# A helical minibinder against a Hypnea glutaredoxin

The starting design was a 94-residue minibinder that laid its first helix across the putative monothiol glutaredoxin (ycf64-like) of Hypnea, with its second helix alongside. Every structure and binding outcome described here came from computation rather than experiment.

Target sequence: MQKNFNTTIETLIKQYPIVLFIKGDKYSQKCNFSKQAVDILNKFNIEYHTINVLNNKKLKDQLKIHSQWPTIPQLYINQEFIGGTDIIINLYKTLKLHEILEVHVNS

Starting binder sequence: GERYRRLRRAALTFEAQLDVAARQGASEEELIGLLRIAHEQSAILRGLVSDDDFVARFREHFRRRAAEGRLSEVEAHVAGFRDLMAELLARVAQ

Predicted complex (target, then binder):
């Protein structure tokens, strides 16, 4: 069970360079935190993948264990956990998110 | 190269996590918890410094920044972390 959990999340974050785990989908978010995170990422000319945790309760619980982060959304870039909505907002406002995304967009 | 860029992204990420937590009233113990998670999540950090040494250096950099007398406790923790990561990034750049 634990090994299978890590493999599943690892597979998803390995498959897509930028993954955002949210409540809802890219066009219809089910909570304000998910909407804010999507709105910020949509300000960039980048491709990213969203995964709706509401479709899979086990995935939501596994993400919290994997990242040791208690909330959704969760952003992963190049397999590395970045943070939730408040972290994304901080990085955006301080222009650090632009640098973190630069390798994906400009490389 | 690539190790530098990966560590820099991690440094920016962890700094933001620490800054948000500190501004939300996290205790020093809680901030140290974030450092230990950061260390666990980064193979590059684990290769540069042990868990305990990472925490010890964080405390040292914090104390230095706090002693300057210009920063709030929140600001001193964030600045101290930034200084620590700059040190480690410089080692990777060599």
């Amino acid at each position: 069970m634990q090994k299978n959990f890590n493999t599943t999340i690892e597979t998803l974050i390995k498959q897509y360079p930028i993954v955002l785990f949210i409540k809802g989908d890219k066009y219809s978010q089910k909570c304000n935190f998910s909407k804010q995170a999507v709105d910020i990422l949509n300000k960039f000319n980048i491709e990213y993948h969203t995964i709706n945790v509401l479709n899979n309760k086990k995935l939501k619980d596994q993400l919290k264990i994997h990242s040791q982060w208690p909330t959704i959304p969760q952003l992963y870039i190049n397999q590395e956990f970045i943070g939730g909505t408040d972290i994304i907002i901080n990085l955006y406002k301080t222009l650090k998110l632009h640098e973190i995304l630069e390798v994906h967009v400009n490389s | 190269g690539e190790r530098y860029r990966r560590l820099r992204r991690a440094a920016l990420t962890f700094e933001a996590q620490l800054d948000v937590a500190a501004r939300q009233g996290a205790s020093e113990e809680e901030l140290i918890g974030l450092l230990r998670i950061a260390h666990e999540q980064s193979a590059i950090l684990r290769g540069l410094v042990s868990d305990d040494d990472f925490v010890a250096r964080f405390r040292e950099h914090f104390r230095r920044r706090a002693a300057e007398g210009r920063l709030s406790e929140v600001e001193a923790h964030v600045a101290g972390f930034r200084d620590l990561m700059a040190e480690l990034l410089a080692r990777v750049a060599q």

Residues belong to the binder unless labelled as the target's. Along helix 1, R9, L12, T13, A16, Q17 and V20 covered a largely hydrophobic surface that included target W69, I82, I87, L91 and I100. Around it, salt bridges joined R6 to target E80, R8 to target E99 and E15 to target K96. Hydrogen bonds linked Q17 to the backbone of target I82, D19 to target N90 and Q24 to target D86.

From helix 2, I37 and E40 met target Q68, while Q41 hydrogen-bonded to the backbone of target S67. R82, on helix 5, lay near the similarly charged target K96. Each mutant was built on, and compared with, the working design, meaning the best design up to that point.

## R5V+T13R+Q24L+I37A

Computed binding fell sharply with R5V+T13R+Q24L+I37A. T13 had rested on target I82, Q24 had hydrogen-bonded to target D86 and I37 had leaned on target Q68, while R5 had no lasting partner. The mutant could not be placed reliably on the target. A long, charged arginine may have fitted poorly against isoleucine, but the other mutations could also have been responsible.

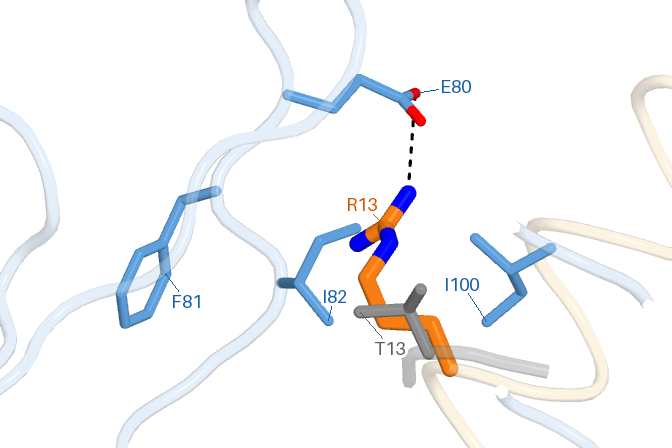
T13R near target E80, F81, I82 and I100, with the old side chain in gray, the new one in orange and target residues in blue. Each close-up shows one of several predicted models, with close polar atoms joined by dashes; a bond that most other predictions lack is treated as absent in the text.

## R9Y+I37S

The R9Y+I37S mutant ranked far lower than the starting design. Tyrosine preserved the contact of position 9 with target I100 and also reached target V103. The small serine, however, let go of target Q68, and Q41 lost its hydrogen bond to the target backbone. A loosened helix 2 may have outweighed anything the aromatic ring added.

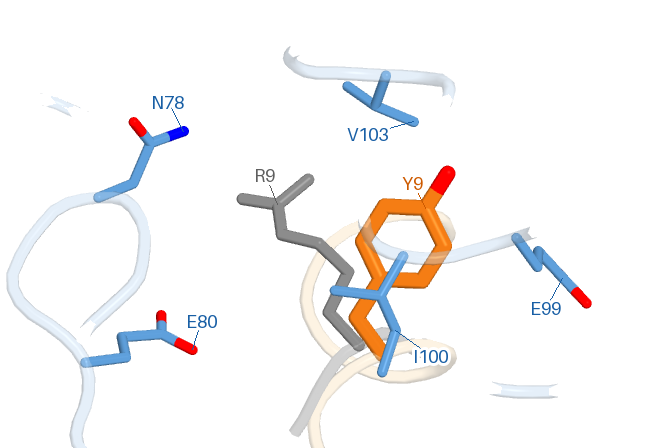
R9Y beside target N78, E80, E99, I100 and V103.

## A16L+E40Q

A16L+E40Q was predicted to be strongly deleterious. No dependable pose emerged to show the new contacts. The methyl group of A16 had sat against target N90 and L91, where leucine plausibly needed more room than was available. E40Q also removed the charge from a hydrogen-bond partner of target Q68.

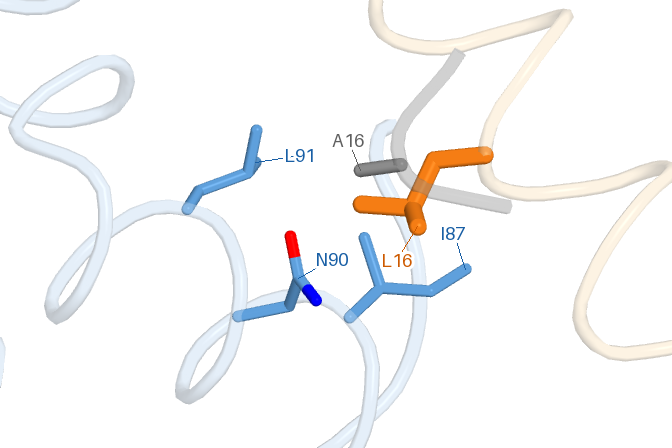
A16L facing target I87, N90 and L91.

## A16S+D19E

With A16S+D19E, computed binding went up. Serine stayed against target L91 and formed a hydrogen bond to target N90, adding a polar group with little extra bulk. D19 had bonded to that same asparagine, whereas the longer E19 only grazed target N90 and K96 in this model. The serine hydroxyl offered a reasonable explanation, although neither mutation was tested alone. Both entered the working design.

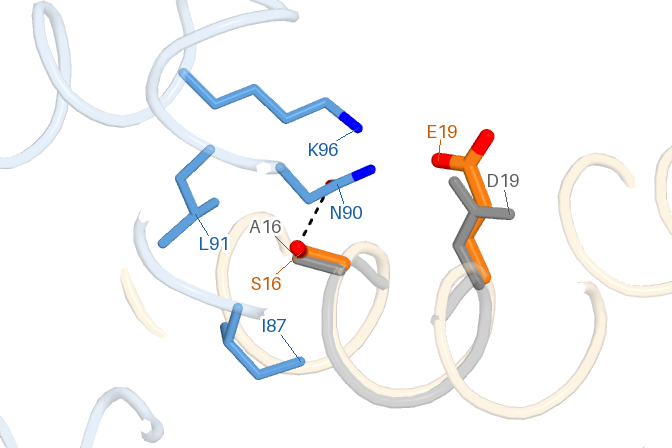
A16S and D19E with target I87, N90, L91 and K96.

## G1S+Q41R

G1S+Q41R was predicted to be neutral and was not kept. R41 lay against target S67 and hydrogen-bonded to the backbone of target H66 as well as S67. Meanwhile, R6 lost its salt bridge to target E80 and E40 its bond to target Q68, so gains and losses may have cancelled. Position 1 stayed out of the interface.

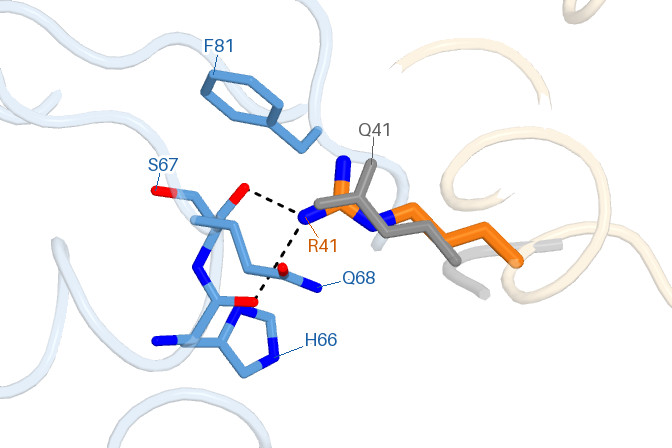
Q41R alongside target H66, S67, Q68 and F81.

## Q24K+F58Y+R59L+A79R

The combination Q24K+F58Y+R59L+A79R was expected to enhance affinity. On helix 1, lysine turned a hydrogen bond with target D86 into a salt bridge, matching the carboxylate with a positive charge. Positions 58 and 59 on helix 4 and 79 on helix 5 had no persistent target contact before or after. The salt bridge was the most visible explanation, though indirect effects could not be excluded. All four mutations were carried forward.

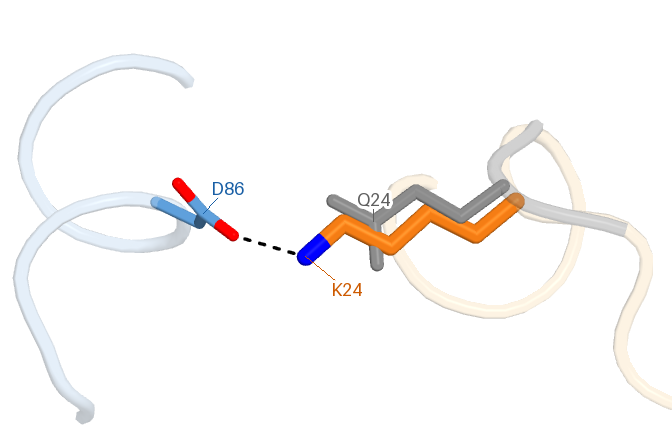
Q24K opposite target D86.

## A38F+D51V

A38F+D51V was predicted to impair binding severely. Neither position 38 on helix 2 nor 51 on helix 4 engaged the target in either form. Even so, R9 came away from target I100, and E40 and Q41 lost their hydrogen bonds to target Q68 and S67. A bulky ring in place of alanine may have disturbed the seating of helix 2.

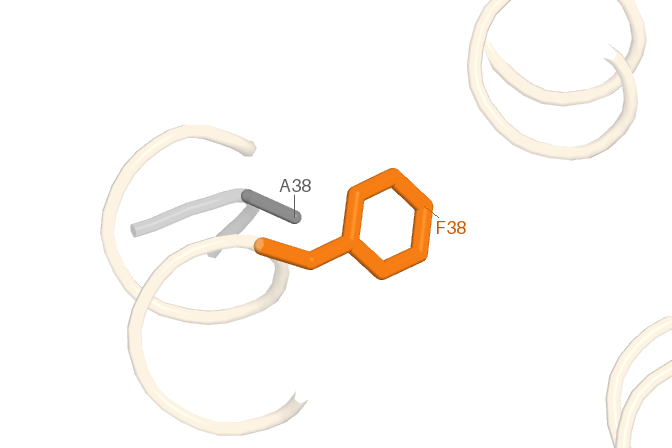
A38F, with no target residue near enough to draw.

## R8H+T13S+S16A+V20Q

Computed binding dropped steeply for R8H+T13S+S16A+V20Q, and its placement became uncertain. The mutations replaced the arginine paired with target E99, the threonine on target I82, the serine bonded to target N90 and the valine nestled among target D86, I87 and N90. Charge pairing and nonpolar packing probably suffered together along helix 1.

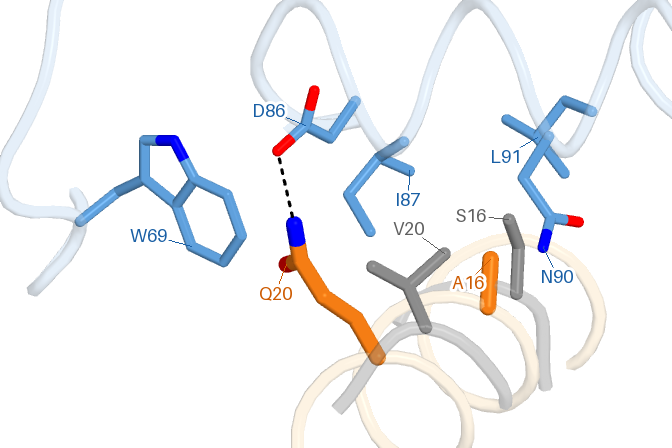
V20Q and S16A near target W69, D86, I87, N90 and L91.

## A38F+Q41R

The A38F+Q41R mutant ranked far below the working design. R41 retained the backbone bond to target S67 and added one to target Q68, but I37 and E40 both lost hold of that glutamine. New packing of E15 against target K96 evidently did not compensate. F38 again found no target partner, and since Q41R had appeared in a neutral mutant, suspicion fell on the phenylalanine.

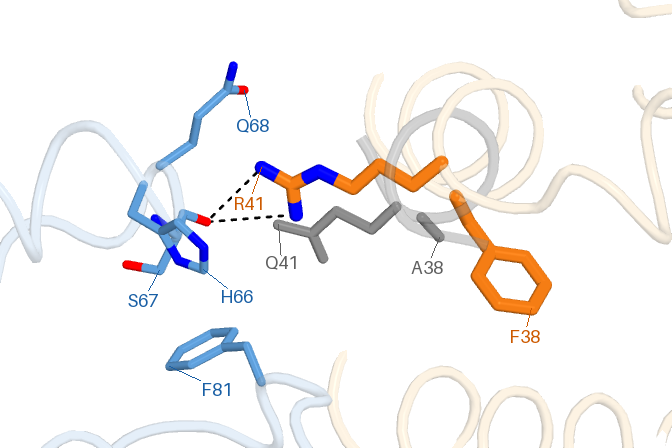
Q41R and A38F with target H66, S67, Q68 and F81.

## A38F+F62Y

A38F+F62Y was expected to reduce affinity greatly. Neither A38 nor F62, on helix 4, had been in steady contact with the target, and the mutant gave no trustworthy pose, so contacts could not explain the result. The recurrence of A38F suggested a problem in the binder's own packing.

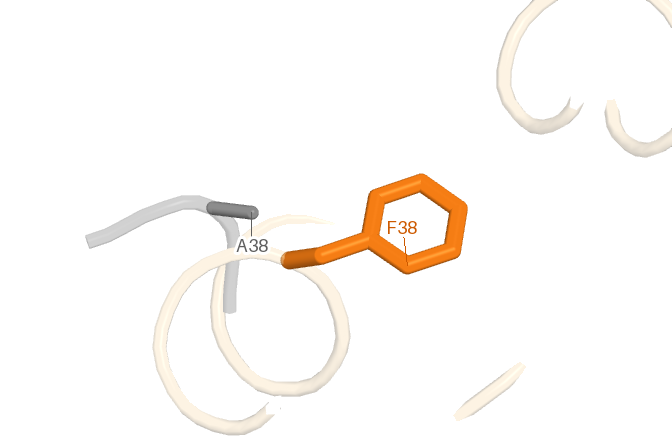
The A38F site, with no target residue within drawing range.

## R6A+S16T+Q17R+I37A

A large fall in computed binding followed R6A+S16T+Q17R+I37A. A6 could not maintain the salt bridge to target E80, and A37 no longer reached target Q68. T16 pressed against target I87, N90 and L91 without serine's hydrogen bond. E19, which bonded to target N90 in the working design by this stage, lost that link too.

R17 kept its contacts with target I82 and I87 but traded target W69 for packing and a backbone bond at target F81. Those additions apparently counted for less than the scattered losses.

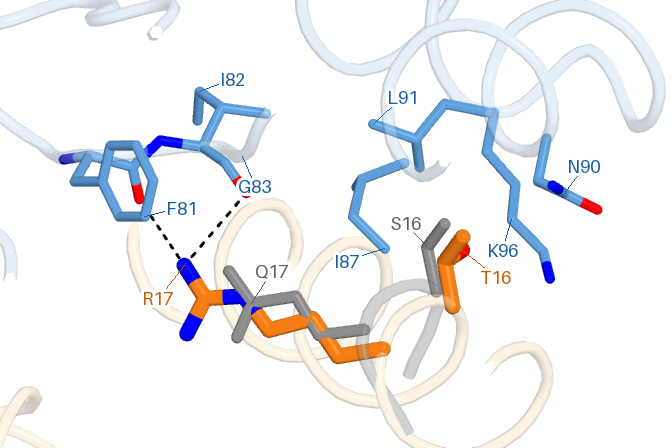
Q17R and S16T among target F81, I82, G83, I87, N90, L91 and K96.

## F62Y+L88F

F62Y+L88F left computed binding essentially unchanged and was set aside. Both positions, on helices 4 and 5, remained outside the interface, although E19 lost its hydrogen bond to target N90. That bond therefore seemed dispensable. The tolerance of F62Y here also pointed further toward A38F as the liability in their earlier pairing.

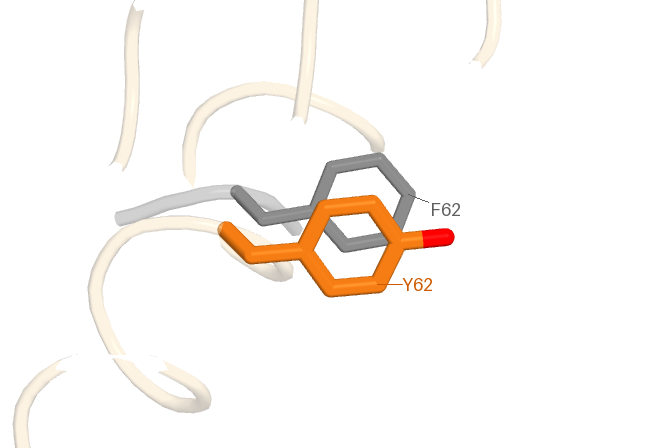
F62Y, with no target residue close enough to appear.

## H77R+L88F

The H77R+L88F mutant ranked about level with the working design, which was retained. Neither helix 5 position made a lasting target contact before or after mutation, consistent with a region that could accept these side chains without disturbing recognition.

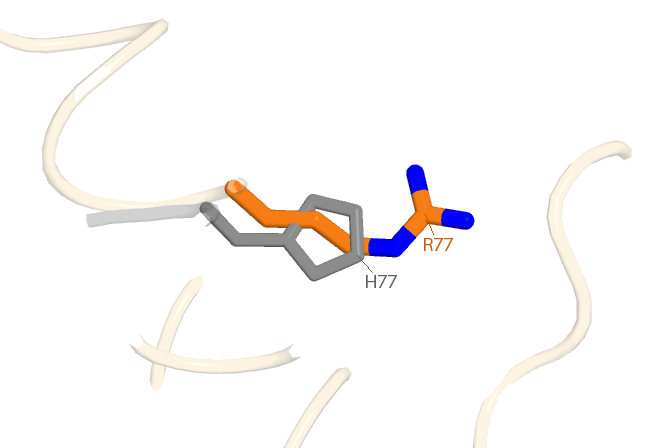
H77R, drawn without target residues because none lay nearby.

## R5M+R8N+L12E+E19D

R5M+R8N+L12E+E19D was predicted to be highly deleterious. In the working design, R5 rested on target V103, R8 paired with target E99, L12 lay among target K96, E99 and I100, and E19 bonded to target N90. The mutant's pose was unresolved. Glutamate at 12 would have put negative charge beside the target's isoleucine and glutamate just as R8N removed a balancing positive charge, a plausible double penalty.

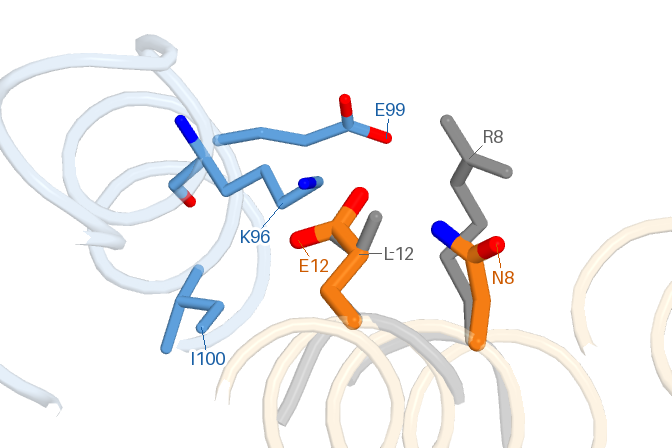
L12E and R8N, overlaid on the earlier design's pose, near target K96, E99 and I100.

## R5K+L12V+S16A+Q41F

For R5K+L12V+S16A+Q41F, computed binding went down heavily. K5 left target V103, and the shorter V12 kept target K96 and I100 but not E99. A16 and F41 lacked the polar groups that had bonded to target N90 and S67.

The binder also shifted. R9 gained packing against target I77 and I82, but E15 and K24 lost their salt bridges, I37 left target Q68, and D52 approached the similarly charged target E10. Even conservative mutations may have contributed to this rearrangement.

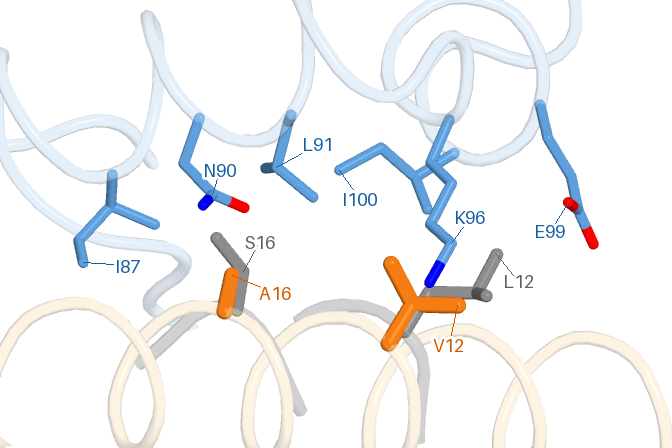
L12V and S16A beside target I87, N90, L91, K96, E99 and I100.

## R5Q+L12K+S16F+K24Q

A major reduction in affinity was expected from R5Q+L12K+S16F+K24Q, for which no reliable complex was obtained. The mutations replaced the arginine on target V103, put a charge in leucine's place beside target I100, and removed the charge facing target D86. Phenylalanine at 16 probably also crowded target N90 and L91, although its share could not be separated.

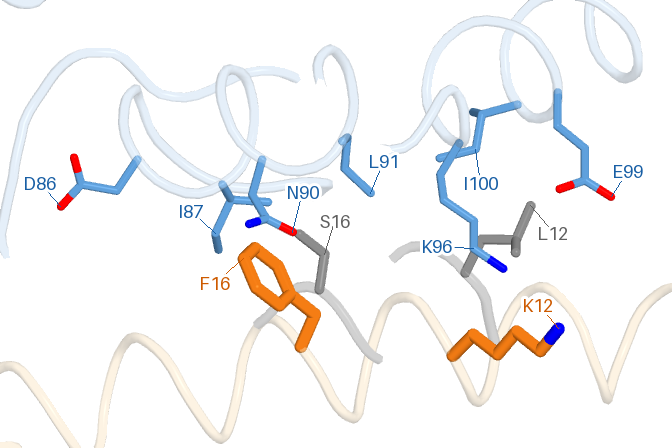
S16F and L12K with target D86, I87, N90, L91, K96, E99 and I100.

## G1S+F14H

G1S+F14H was predicted to improve binding. Neither the N-terminal residue nor position 14 on helix 1 held a steady target contact before or after, so the interface offered no direct explanation. G1S had earlier appeared in a neutral mutant, but its different partner and background prevented assigning the gain to F14H. Both mutations joined the working design.

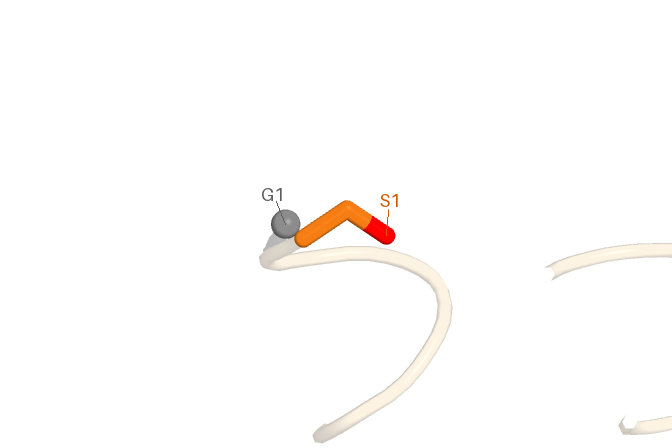
G1S, with no target residue near enough to show.

## R6F+S16I

The R6F+S16I mutant ranked much lower and could not be positioned with confidence. Phenylalanine could not reproduce the salt bridge from R6 to target E80. Isoleucine lacked serine's hydroxyl for target N90 and brought a branched side chain toward target L91, again suggesting limited room at position 16.

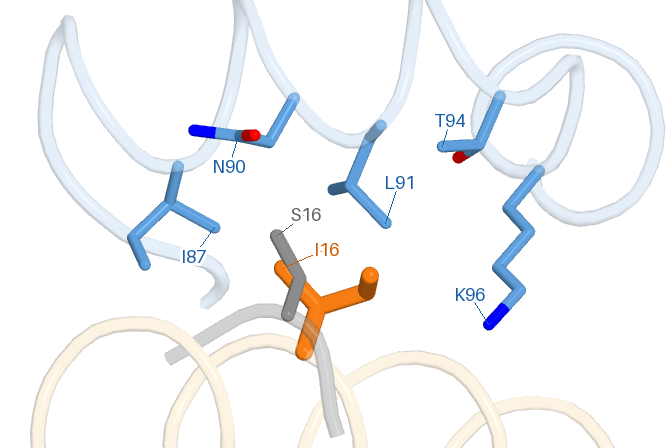
S16I facing target I87, N90, L91, T94 and K96.

## The final design

The best design overall carried G1S+F14H+A16S+D19E+Q24K+F58Y+R59L+A79R. It ranked far higher than the start, and its interface was predicted with confidence.

Final binder sequence: SERYRRLRRAALTHESQLEVAARKGASEEELIGLLRIAHEQSAILRGLVSDDDFVARYLEHFRRRAAEGRLSEVEAHVRGFRDLMAELLARVAQ

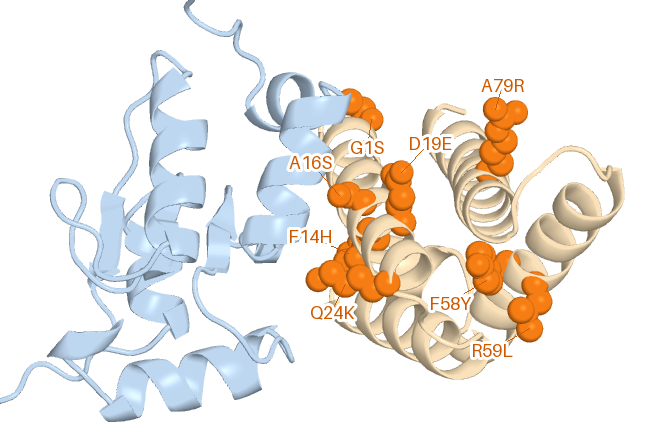
The final complex, with the target in pale blue, the binder in pale orange and side chains that differ from the start as orange spheres.

## What the target asked of a binder

The predictions favored a helix with a closely fitted centre: leucine at 12 against target I100, threonine at 13 on target I82 and valine at 20 on target I87. R9 extended that packing, and Q17 combined contact with target W69 and I87 with a backbone hydrogen bond. Position 16 fared best as a small serine bonded to target N90, which E19 also reached in the final model.

Around this centre, the models favored complementary charges: R6 for target E80, R8 for target E99, K24 for target D86 and E15 for target K96. Helix 2 supplied nonpolar packing through I37 and hydrogen bonds through E40 and Q41, directed at target S67 and Q68.

Because mutations always came in groups, preferences at single positions remained inferences. Within that limit, the predictions argued against anything larger than serine at 16, a charged or shorter residue at 12, loss of the arginines at 6 and 8, a small residue at 37, and phenylalanine at 38, even though that position made no steady contact with the target.